# Mutational analysis of a minibinder against YfcG

The target is the bacterial disulfide-bond oxidoreductase YfcG.

Target sequence: MMKLYFDPQSRSQVAKWMLDEAGVDYEIVPTLIREKAHKKPDYLKINPAGKLPALVDGRTRVFENAAICMYVAEKFPQARLAPSVGSPDRGRYLSLMVYSTAQLEPSMGDSLLGLHSNNSARGWTHFEQAKDAVERELGYGPYLFGAQFTAADVMIGSMFIWHRAFGGRSNRPKIDAYIDRLQARPKGMKFG

Starting binder sequence: MIFDLMDRVIERFENSDDPDDPVLNKALARLLRRVRRNLKALGDDKKAAVVFRAVLNWFDIDAD

Modelled complex:
Amino acid sequence: MMKLYFDPQSRSQVAKWMLDEAGVDYEIVPTLIREKAHKKPDYLKINPAGKLPALVDGRTRVFENAAICMYVAEKFPQARLAPSVGSPDRGRYLSLMVYSTAQLEPSMGDSLLGLHSNNSARGWTHFEQAKDAVERELGYGPYLFGAQFTAADVMIGSMFIWHRAFGGRSNRPKIDAYIDRLQARPKGMKFG
Amino acid sequence: MIFDLMDRVIERFENSDDPDDPVLNKALARLLRRVRRNLKALGDDKKAAVVFRAVLNWFDIDAD
């Protein structure tokens, strides 16, 4: 039984969303941030960054949301949540999985905080450019890979879902419609 | 009660009681004020508590 270390009011909702979309059995291990459970020695043996989420699958430990999503998609290929390894779409899928954590999330954080900095010097883009890139990759949709919902939608979409929840405005009707489609999914990420 | 907690956290960052980065502290205070305004307008204190806790956890803010 896969175990998800989880606090419902944290980034670990992203990994839960991926597992729910995959339609697989897993156990929730409550790991409440307000109780500092994510900083206790037993948890740090699972995720040395002391952050949520983490996934344990037998002897396998996976941390980082993007890694967990890719692990789940590969373990359950029948869920069709990723382009296959040999697919022409696989490269763009890998790029979007990394883009979510390396470009979109840090630029979103800057935007939420109103920080105006030299993003080139720090190795990530400006949030306006990140939104432009996501809109281009989305095309006509409905998802980043057309009709096929994938882990890339979980990673990219969850950043915009969090942005909206924190009072951010995308100012992009195309992104807003995408967020609405993602939240309308039966398994879509929910708060509360 | 949740808005009282929000106000205490905002005041902590405005007064620069957190020692690490005054530019970041002011930015966090501005964000938290915007979040507070939006959650107050929502009119649902239970949901406001959930979202505010998620904001704290996202930015690694210790409210204690």

All structures and effects on binding are computational predictions, not measurements.

## 1. p.Val55Pro

The binder mutation p.Val55Pro is predicted to be strongly deleterious relative to the starting sequence, which remains the template (the best design so far). Val55, in binder helix 3, rests against target Phe166. The mutant cannot be placed reliably on the target, probably because proline lacks a backbone amide hydrogen and disrupts the helix.

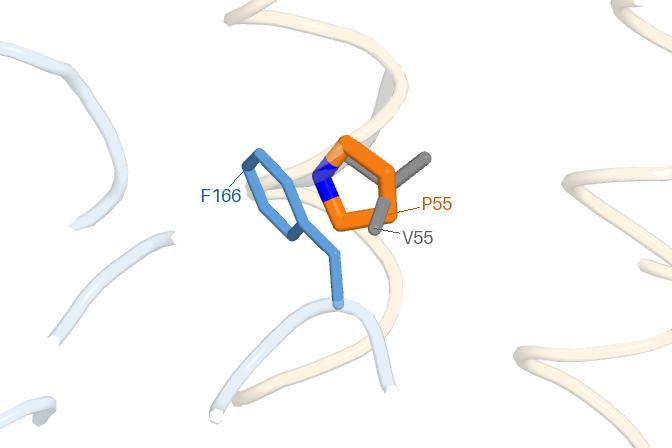
p.Val55Pro beside target Phe166, with the old side chain gray, the new one orange and the target blue. These views use one predicted model apiece and draw its polar contacts as dashes; the description keeps to bonds found in a majority of the models.

## 2. p.Val50Leu, p.Val51Phe, p.Asp60Gln

Combining p.Val50Leu, p.Val51Phe and p.Asp60Gln gives a predicted loss, and the template is retained. In helix 3, Leu50 keeps the contact with target Gln9, while Phe51 extends onto target Ala165 and Phe166. Loop position 60 only grazes target Lys51 in either form. These contacts do not explain the loss.

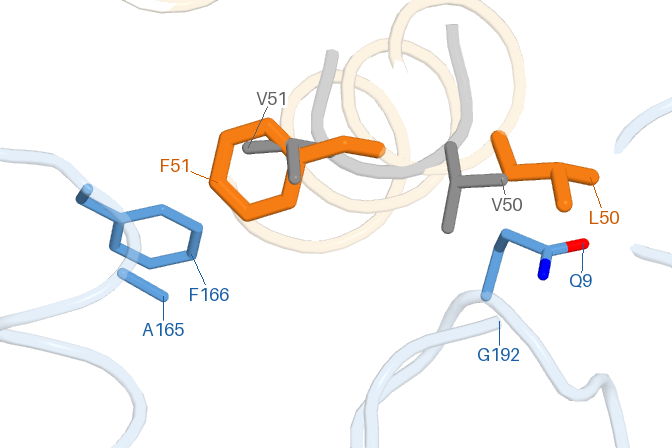
p.Val50Leu and p.Val51Phe with target Gln9, Ala165 and Phe166.

## 3. p.Arg30Leu, p.Asn57Asp, p.Phe59Glu

The design carrying p.Arg30Leu, p.Asn57Asp and p.Phe59Glu is predicted to be deleterious and is dropped. Asp57 moves a hydrogen bond from the backbone of target Gln9 to that of Arg11 and gains a salt bridge to target Lys51. Binder position 30 is peripheral throughout. Glu59, however, largely loses the packing of phenylalanine on target Leu113, and a charge beside this nonpolar residue may outweigh the new interactions.

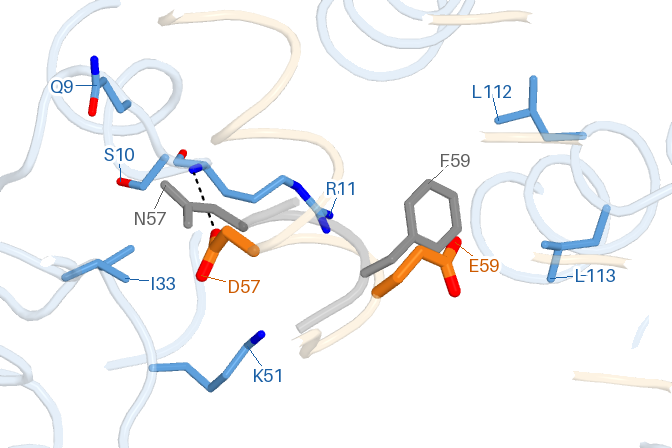
p.Asn57Asp and p.Phe59Glu with target Gln9, Arg11, Lys51 and Leu113.

## 4. p.Arg34Glu, p.Val50Ile, p.Ala54Tyr

A predicted loss follows p.Arg34Glu, p.Val50Ile and p.Ala54Tyr, leaving the template unchanged. Tyr54 hydrogen-bonds to the backbone of target Pro8 and reaches target Gln13 and Phe191. Meanwhile, Ile50 draws back from target Gln9, and Glu34 in helix 2 cannot donate the hydrogen bond that arginine makes to the backbone of target Leu112. Either change, or the bulk of tyrosine, could be responsible.

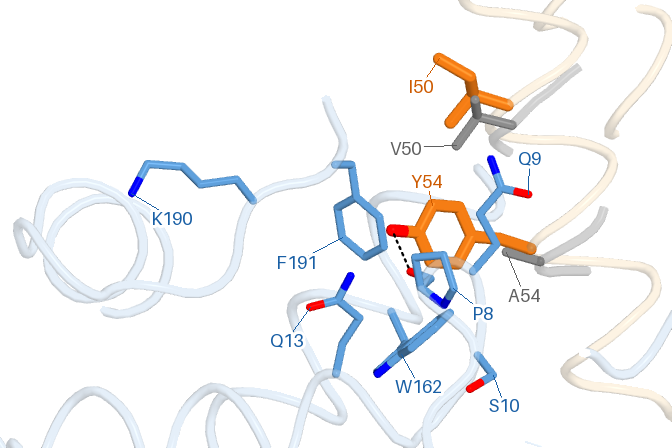
p.Ala54Tyr and p.Val50Ile with target Pro8, Gln9, Trp162 and Phe191.

## 5. p.Ala27Val, p.Ala54Phe, p.Asp60Leu

Together, p.Ala27Val, p.Ala54Phe and p.Asp60Leu are predicted to be strongly deleterious and are discarded. In the template, Ala27 lies against target Leu113 and Leu115, Ala54 lies against target Gln9 and Trp162, and Asp60 is marginal. Enlarging both alanines may crowd the interface, but there is no dependable model of the mutant complex to confirm this.

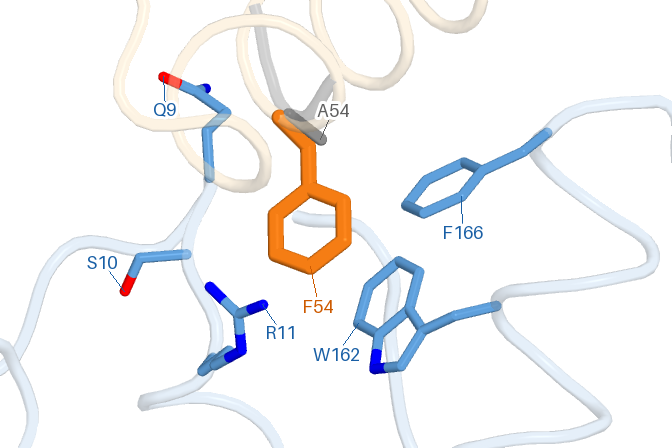
p.Ala54Phe with target Gln9, Trp162 and Phe166.

## 6. p.Arg30Ser, p.Asn57Lys, p.Trp58Asn

Introducing p.Arg30Ser, p.Asn57Lys and p.Trp58Asn produces a large predicted loss, so the template stands. The mutant's binding mode is unresolved. Template Trp58 occupies a largely hydrophobic pocket formed by target Arg11, Glu105, Met108, Met159, Trp162 and Phe166, which a small polar asparagine is unlikely to fill. Replacing Asn57, which hydrogen-bonds to the backbone of target Gln9, may add to the cost.

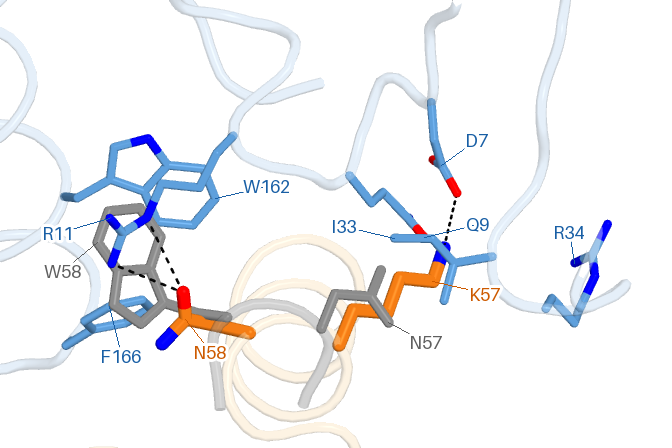
p.Trp58Asn and p.Asn57Lys with target Gln9, Arg11, Trp162 and Phe166.

## 7. p.Leu31Met, p.Arg53Gln, p.Trp58Phe

The combination of p.Leu31Met, p.Arg53Gln and p.Trp58Phe is predicted to be beneficial and becomes the template. Met31 in helix 2 preserves packing on target Leu112 and Leu113. Phe58 stays in the pocket with its backbone hydrogen-bonded to target Arg11, although it no longer packs against target Glu105 or Met159. Gln53 keeps contact with target Gln9 but leaves target Arg34, possibly relieving repulsion between arginines. The individual contributions cannot be separated.

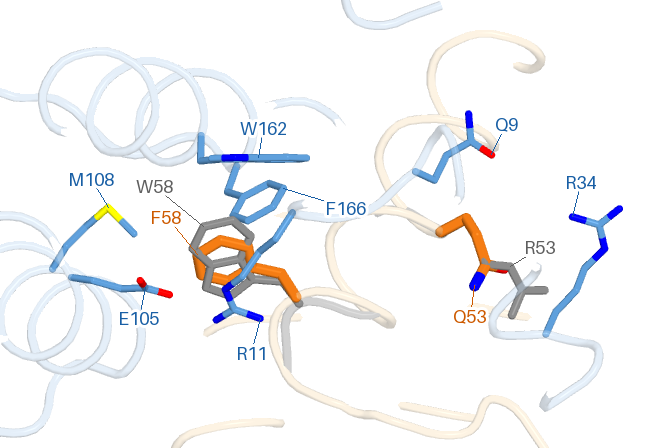
p.Trp58Phe and p.Arg53Gln with target Gln9, Arg11, Arg34, Trp162 and Phe166.

## 8. p.Asn38His

Alone, p.Asn38His yields a predicted gain and is carried forward. Asn38 in helix 2 only brushes target Phe166 and Gly167, whereas histidine packs against both and hydrogen-bonds to the backbone of target Ala165. The imidazole ring appears to suit the end of this target helix by offering both a flat surface and a hydrogen-bond donor.

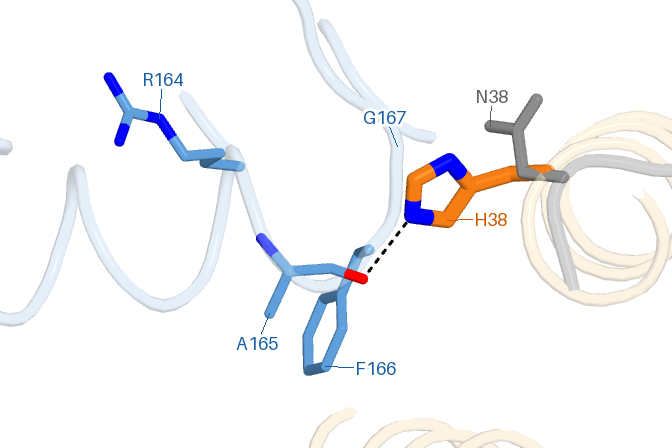
p.Asn38His with target Ala165, Phe166 and Gly167.

## 9. p.Leu28Arg, p.Val55Ala, p.Phe59Ile

The mutations p.Leu28Arg, p.Val55Ala and p.Phe59Ile are jointly predicted to be deleterious and are not kept. Template Phe59 spans target Leu112, Leu113 and Phe166, but Ile59 hardly reaches Leu113. Arg28 also loosens contact with that leucine, while Ala55 still meets target Phe166. Reduced hydrophobic packing is a plausible cause, along with the loss of the bond from His38 to target Ala165 and the salt bridge from Asp62 to target Lys36.

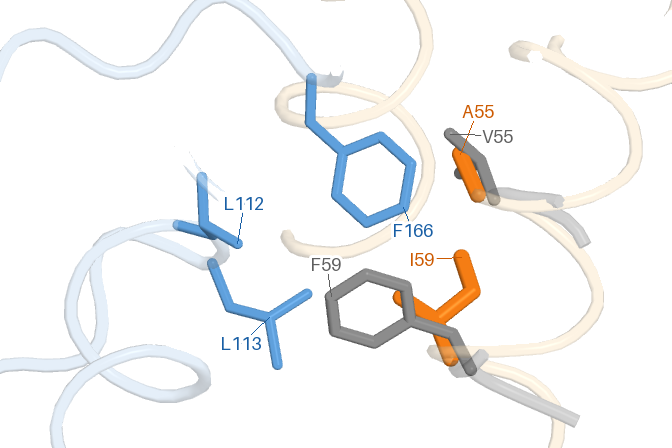
p.Phe59Ile and p.Val55Ala with target Leu112, Leu113 and Phe166.

## 10. p.Arg30Ala, p.Gln53Ala, p.Phe58Tyr

The design with p.Arg30Ala, p.Gln53Ala and p.Phe58Tyr is predicted to be neutral and does not replace the template. Tyr58 reproduces the phenylalanine contacts and adds a hydrogen bond to target Glu105, which may only repay the cost of removing water from the hydroxyl. Ala53 still meets target Gln9, and Ala30 gives up just a glancing contact with target Leu113.

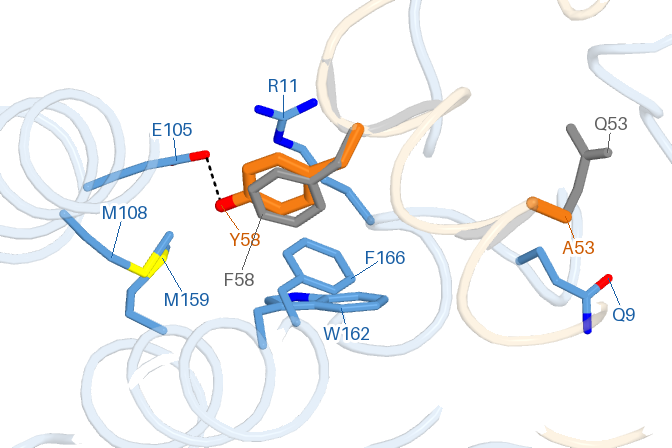
p.Phe58Tyr and p.Gln53Ala with target Gln9, Glu105, Trp162 and Phe166.

## 11. p.Leu24Val, p.Ala54Val, p.Phe58Leu

With p.Leu24Val, p.Ala54Val and p.Phe58Leu there is a predicted loss, and the template is kept. Leu58 contacts target Glu105 and Met108 but gives up Arg11, Trp162 and Phe166. Val54 shifts from target Gln9 toward Ser10 and Arg11, and binder Asn57 loses its hold on target Gln9 and Ile33. Binder position 24 is marginal even before mutation. The pattern suggests that an aromatic ring at position 58 helps seat helix 3.

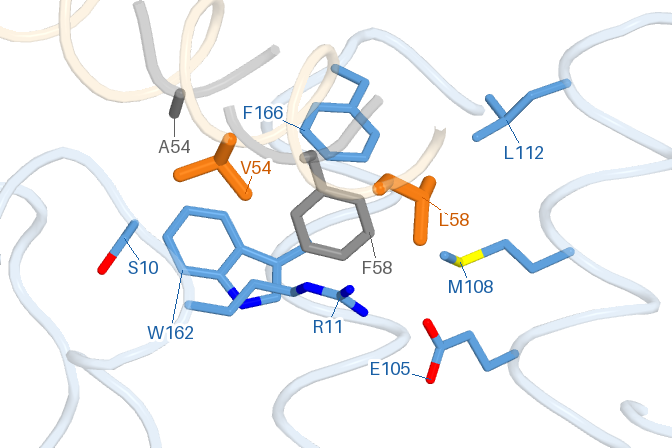
p.Phe58Leu and p.Ala54Val with target Arg11, Met108, Trp162 and Phe166.

## 12. p.Met31Phe, p.Val50Asp, p.Ala54Ser

Predicted binding is essentially unchanged by p.Met31Phe, p.Val50Asp and p.Ala54Ser, which are not adopted. Phe31 covers target Leu112 and Leu113 as methionine does, and Ser54 retains the alanine contacts except for target Phe191. Asp50 only skims target Gln9 and Gly192, and binder Phe59 leaves target Leu112. These modest rearrangements appear to be tolerated.

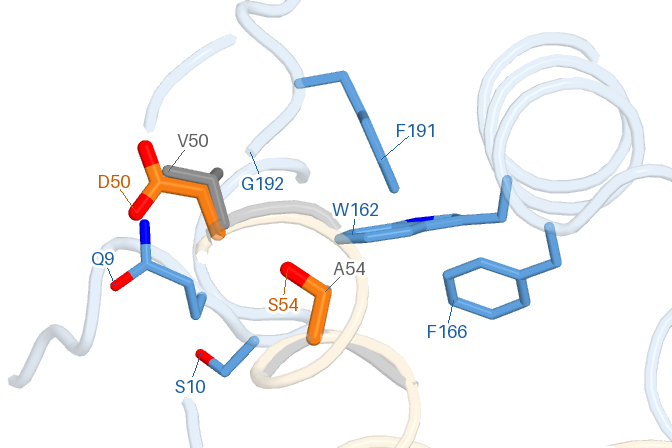
p.Ala54Ser and p.Val50Asp with target Gln9, Trp162, Phe166 and Gly192.

## 13. p.Val35Thr, p.Phe58Val, p.Phe59Gln

Combining p.Val35Thr, p.Phe58Val and p.Phe59Gln gives a large predicted loss, and the design is discarded. Val58 still touches the pocket but loses target Met108 and the hydrogen bond to target Arg11, while Gln59 has no persistent partner. A new hydrogen bond from Thr35 in helix 2 to the backbone of target Phe166 apparently cannot compensate for removing both rings.

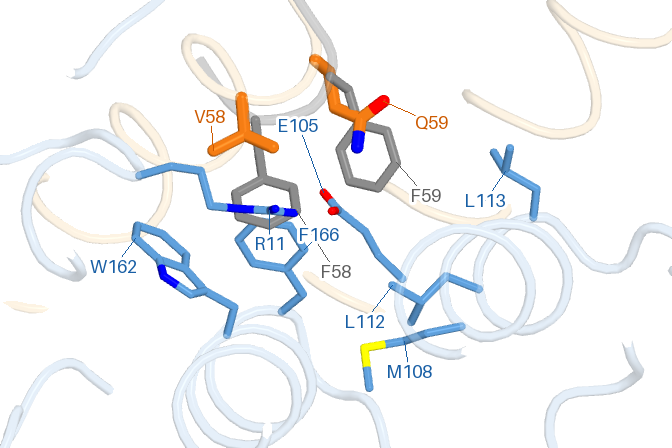
p.Phe58Val and p.Phe59Gln with target Arg11, Met108, Leu113 and Phe166.

## 14. p.Leu28Lys, p.Val50Asp, p.Gln53Tyr

As a set, p.Leu28Lys, p.Val50Asp and p.Gln53Tyr are predicted to be beneficial and enter the template. Asp50 hydrogen-bonds to target Gln9, and Tyr53 lies against target Gln9 and Arg34, hydrogen-bonding to the latter. Lys28 gives up most contact with target Leu113, suggesting that Leu28 is dispensable. A better match to this polar patch may underlie the gain, although Asp50 also appears in design 12, without its hydrogen bond or a net benefit.

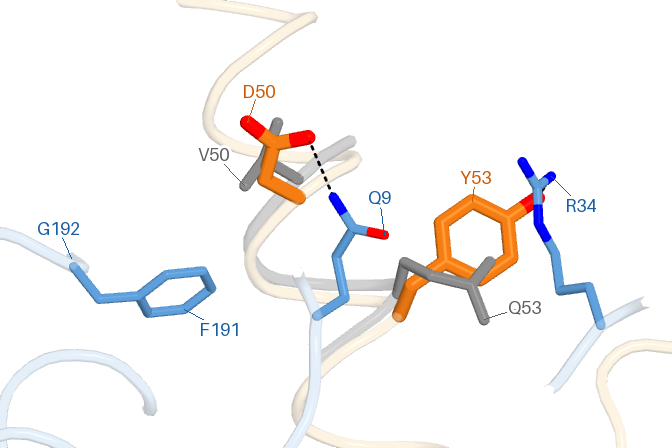
p.Gln53Tyr and p.Val50Asp with target Gln9, Arg34 and Gly192.

## 15. p.Val51Ile

By itself, p.Val51Ile is predicted to be neutral, so the template keeps valine. Isoleucine maintains contact with target Phe166 and reaches target Phe191. The hydrogen bonds from Asp50 to target Gln9 and from Tyr53 to target Arg34 disappear, perhaps cancelling the extra packing.

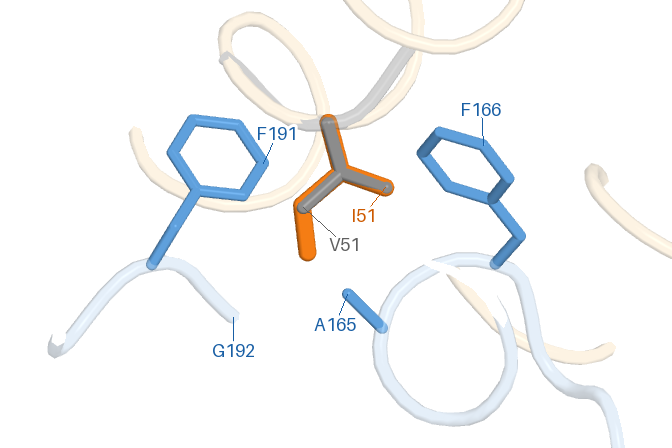
p.Val51Ile with target Ala165, Phe166 and Phe191.

## 16. p.Met1Gly, p.Val51Ile, p.Ala54His

Introducing p.Met1Gly, p.Val51Ile and p.Ala54His gives a predicted gain, and all are kept. His54 preserves the alanine packing and hydrogen-bonds to target Trp162 and the backbone of target Pro8. Ile51 contacts target Ala165, Phe166 and Phe191. Elsewhere, His38 gains a bond to the backbone of target Gly167 and Lys47 meets target Phe191, while Tyr53 loses its bond to target Arg34. Because binder position 1 makes no stable contact and p.Val51Ile alone is predicted to be neutral, His54 is the likeliest source of the gain, possibly in concert with Ile51.

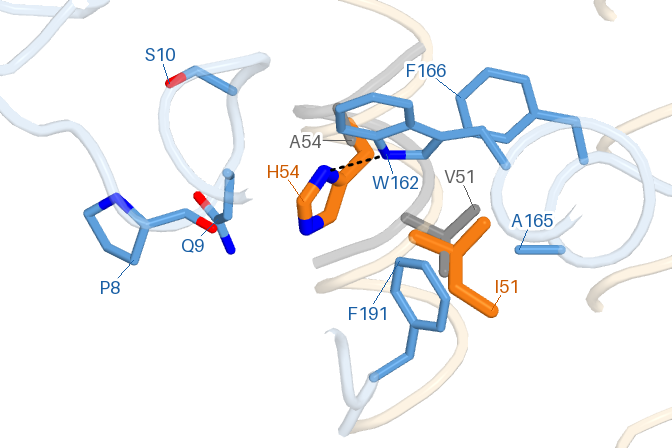
p.Ala54His and p.Val51Ile with target Pro8, Trp162, Phe166 and Phe191.

## Final design and interface preferences

Design 16 is the best overall, with a confidently modelled interface and a large predicted gain over the start. It carries p.Met1Gly, p.Leu28Lys, p.Leu31Met, p.Asn38His, p.Val50Asp, p.Val51Ile, p.Arg53Tyr, p.Ala54His and p.Trp58Phe.

Final sequence: GIFDLMDRVIERFENSDDPDDPVLNKAKARMLRRVRRHLKALGDDKKAADIFYHVLNFFDIDAD

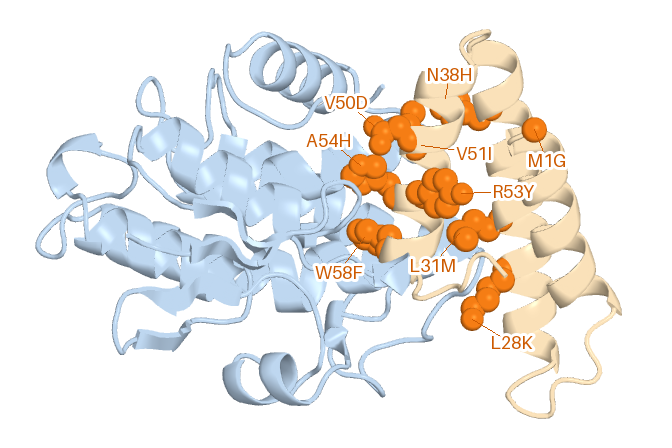
The final complex, with the target pale blue, the binder pale orange and side chains that differ from the start as orange spheres.

The predictions favor an aromatic anchor on helix 3: phenylalanine or tyrosine at binder position 58, in the pocket of target Arg11, Met108, Trp162 and Phe166, with binder Phe59 against target Leu112 and Leu113. On the binder, a small Ala27, methionine or phenylalanine at 31, valine or isoleucine at 51, and Val55 complete the hydrophobic face.

Around this core, they favor binder side chains that hydrogen-bond to the target backbone, most clearly His38 and probably His54, alongside the retained Arg34 and Asn57. Asp50 and Tyr53 suit the region around target Gln9, and Asp62 pairs with target Lys36.

The predictions argue against proline at binder position 55, non-aromatic residues at 58 or 59, and phenylalanine or tyrosine at 54, although only the proline is tested in isolation. Extra polar contacts do not appear to make up for lost aromatic packing.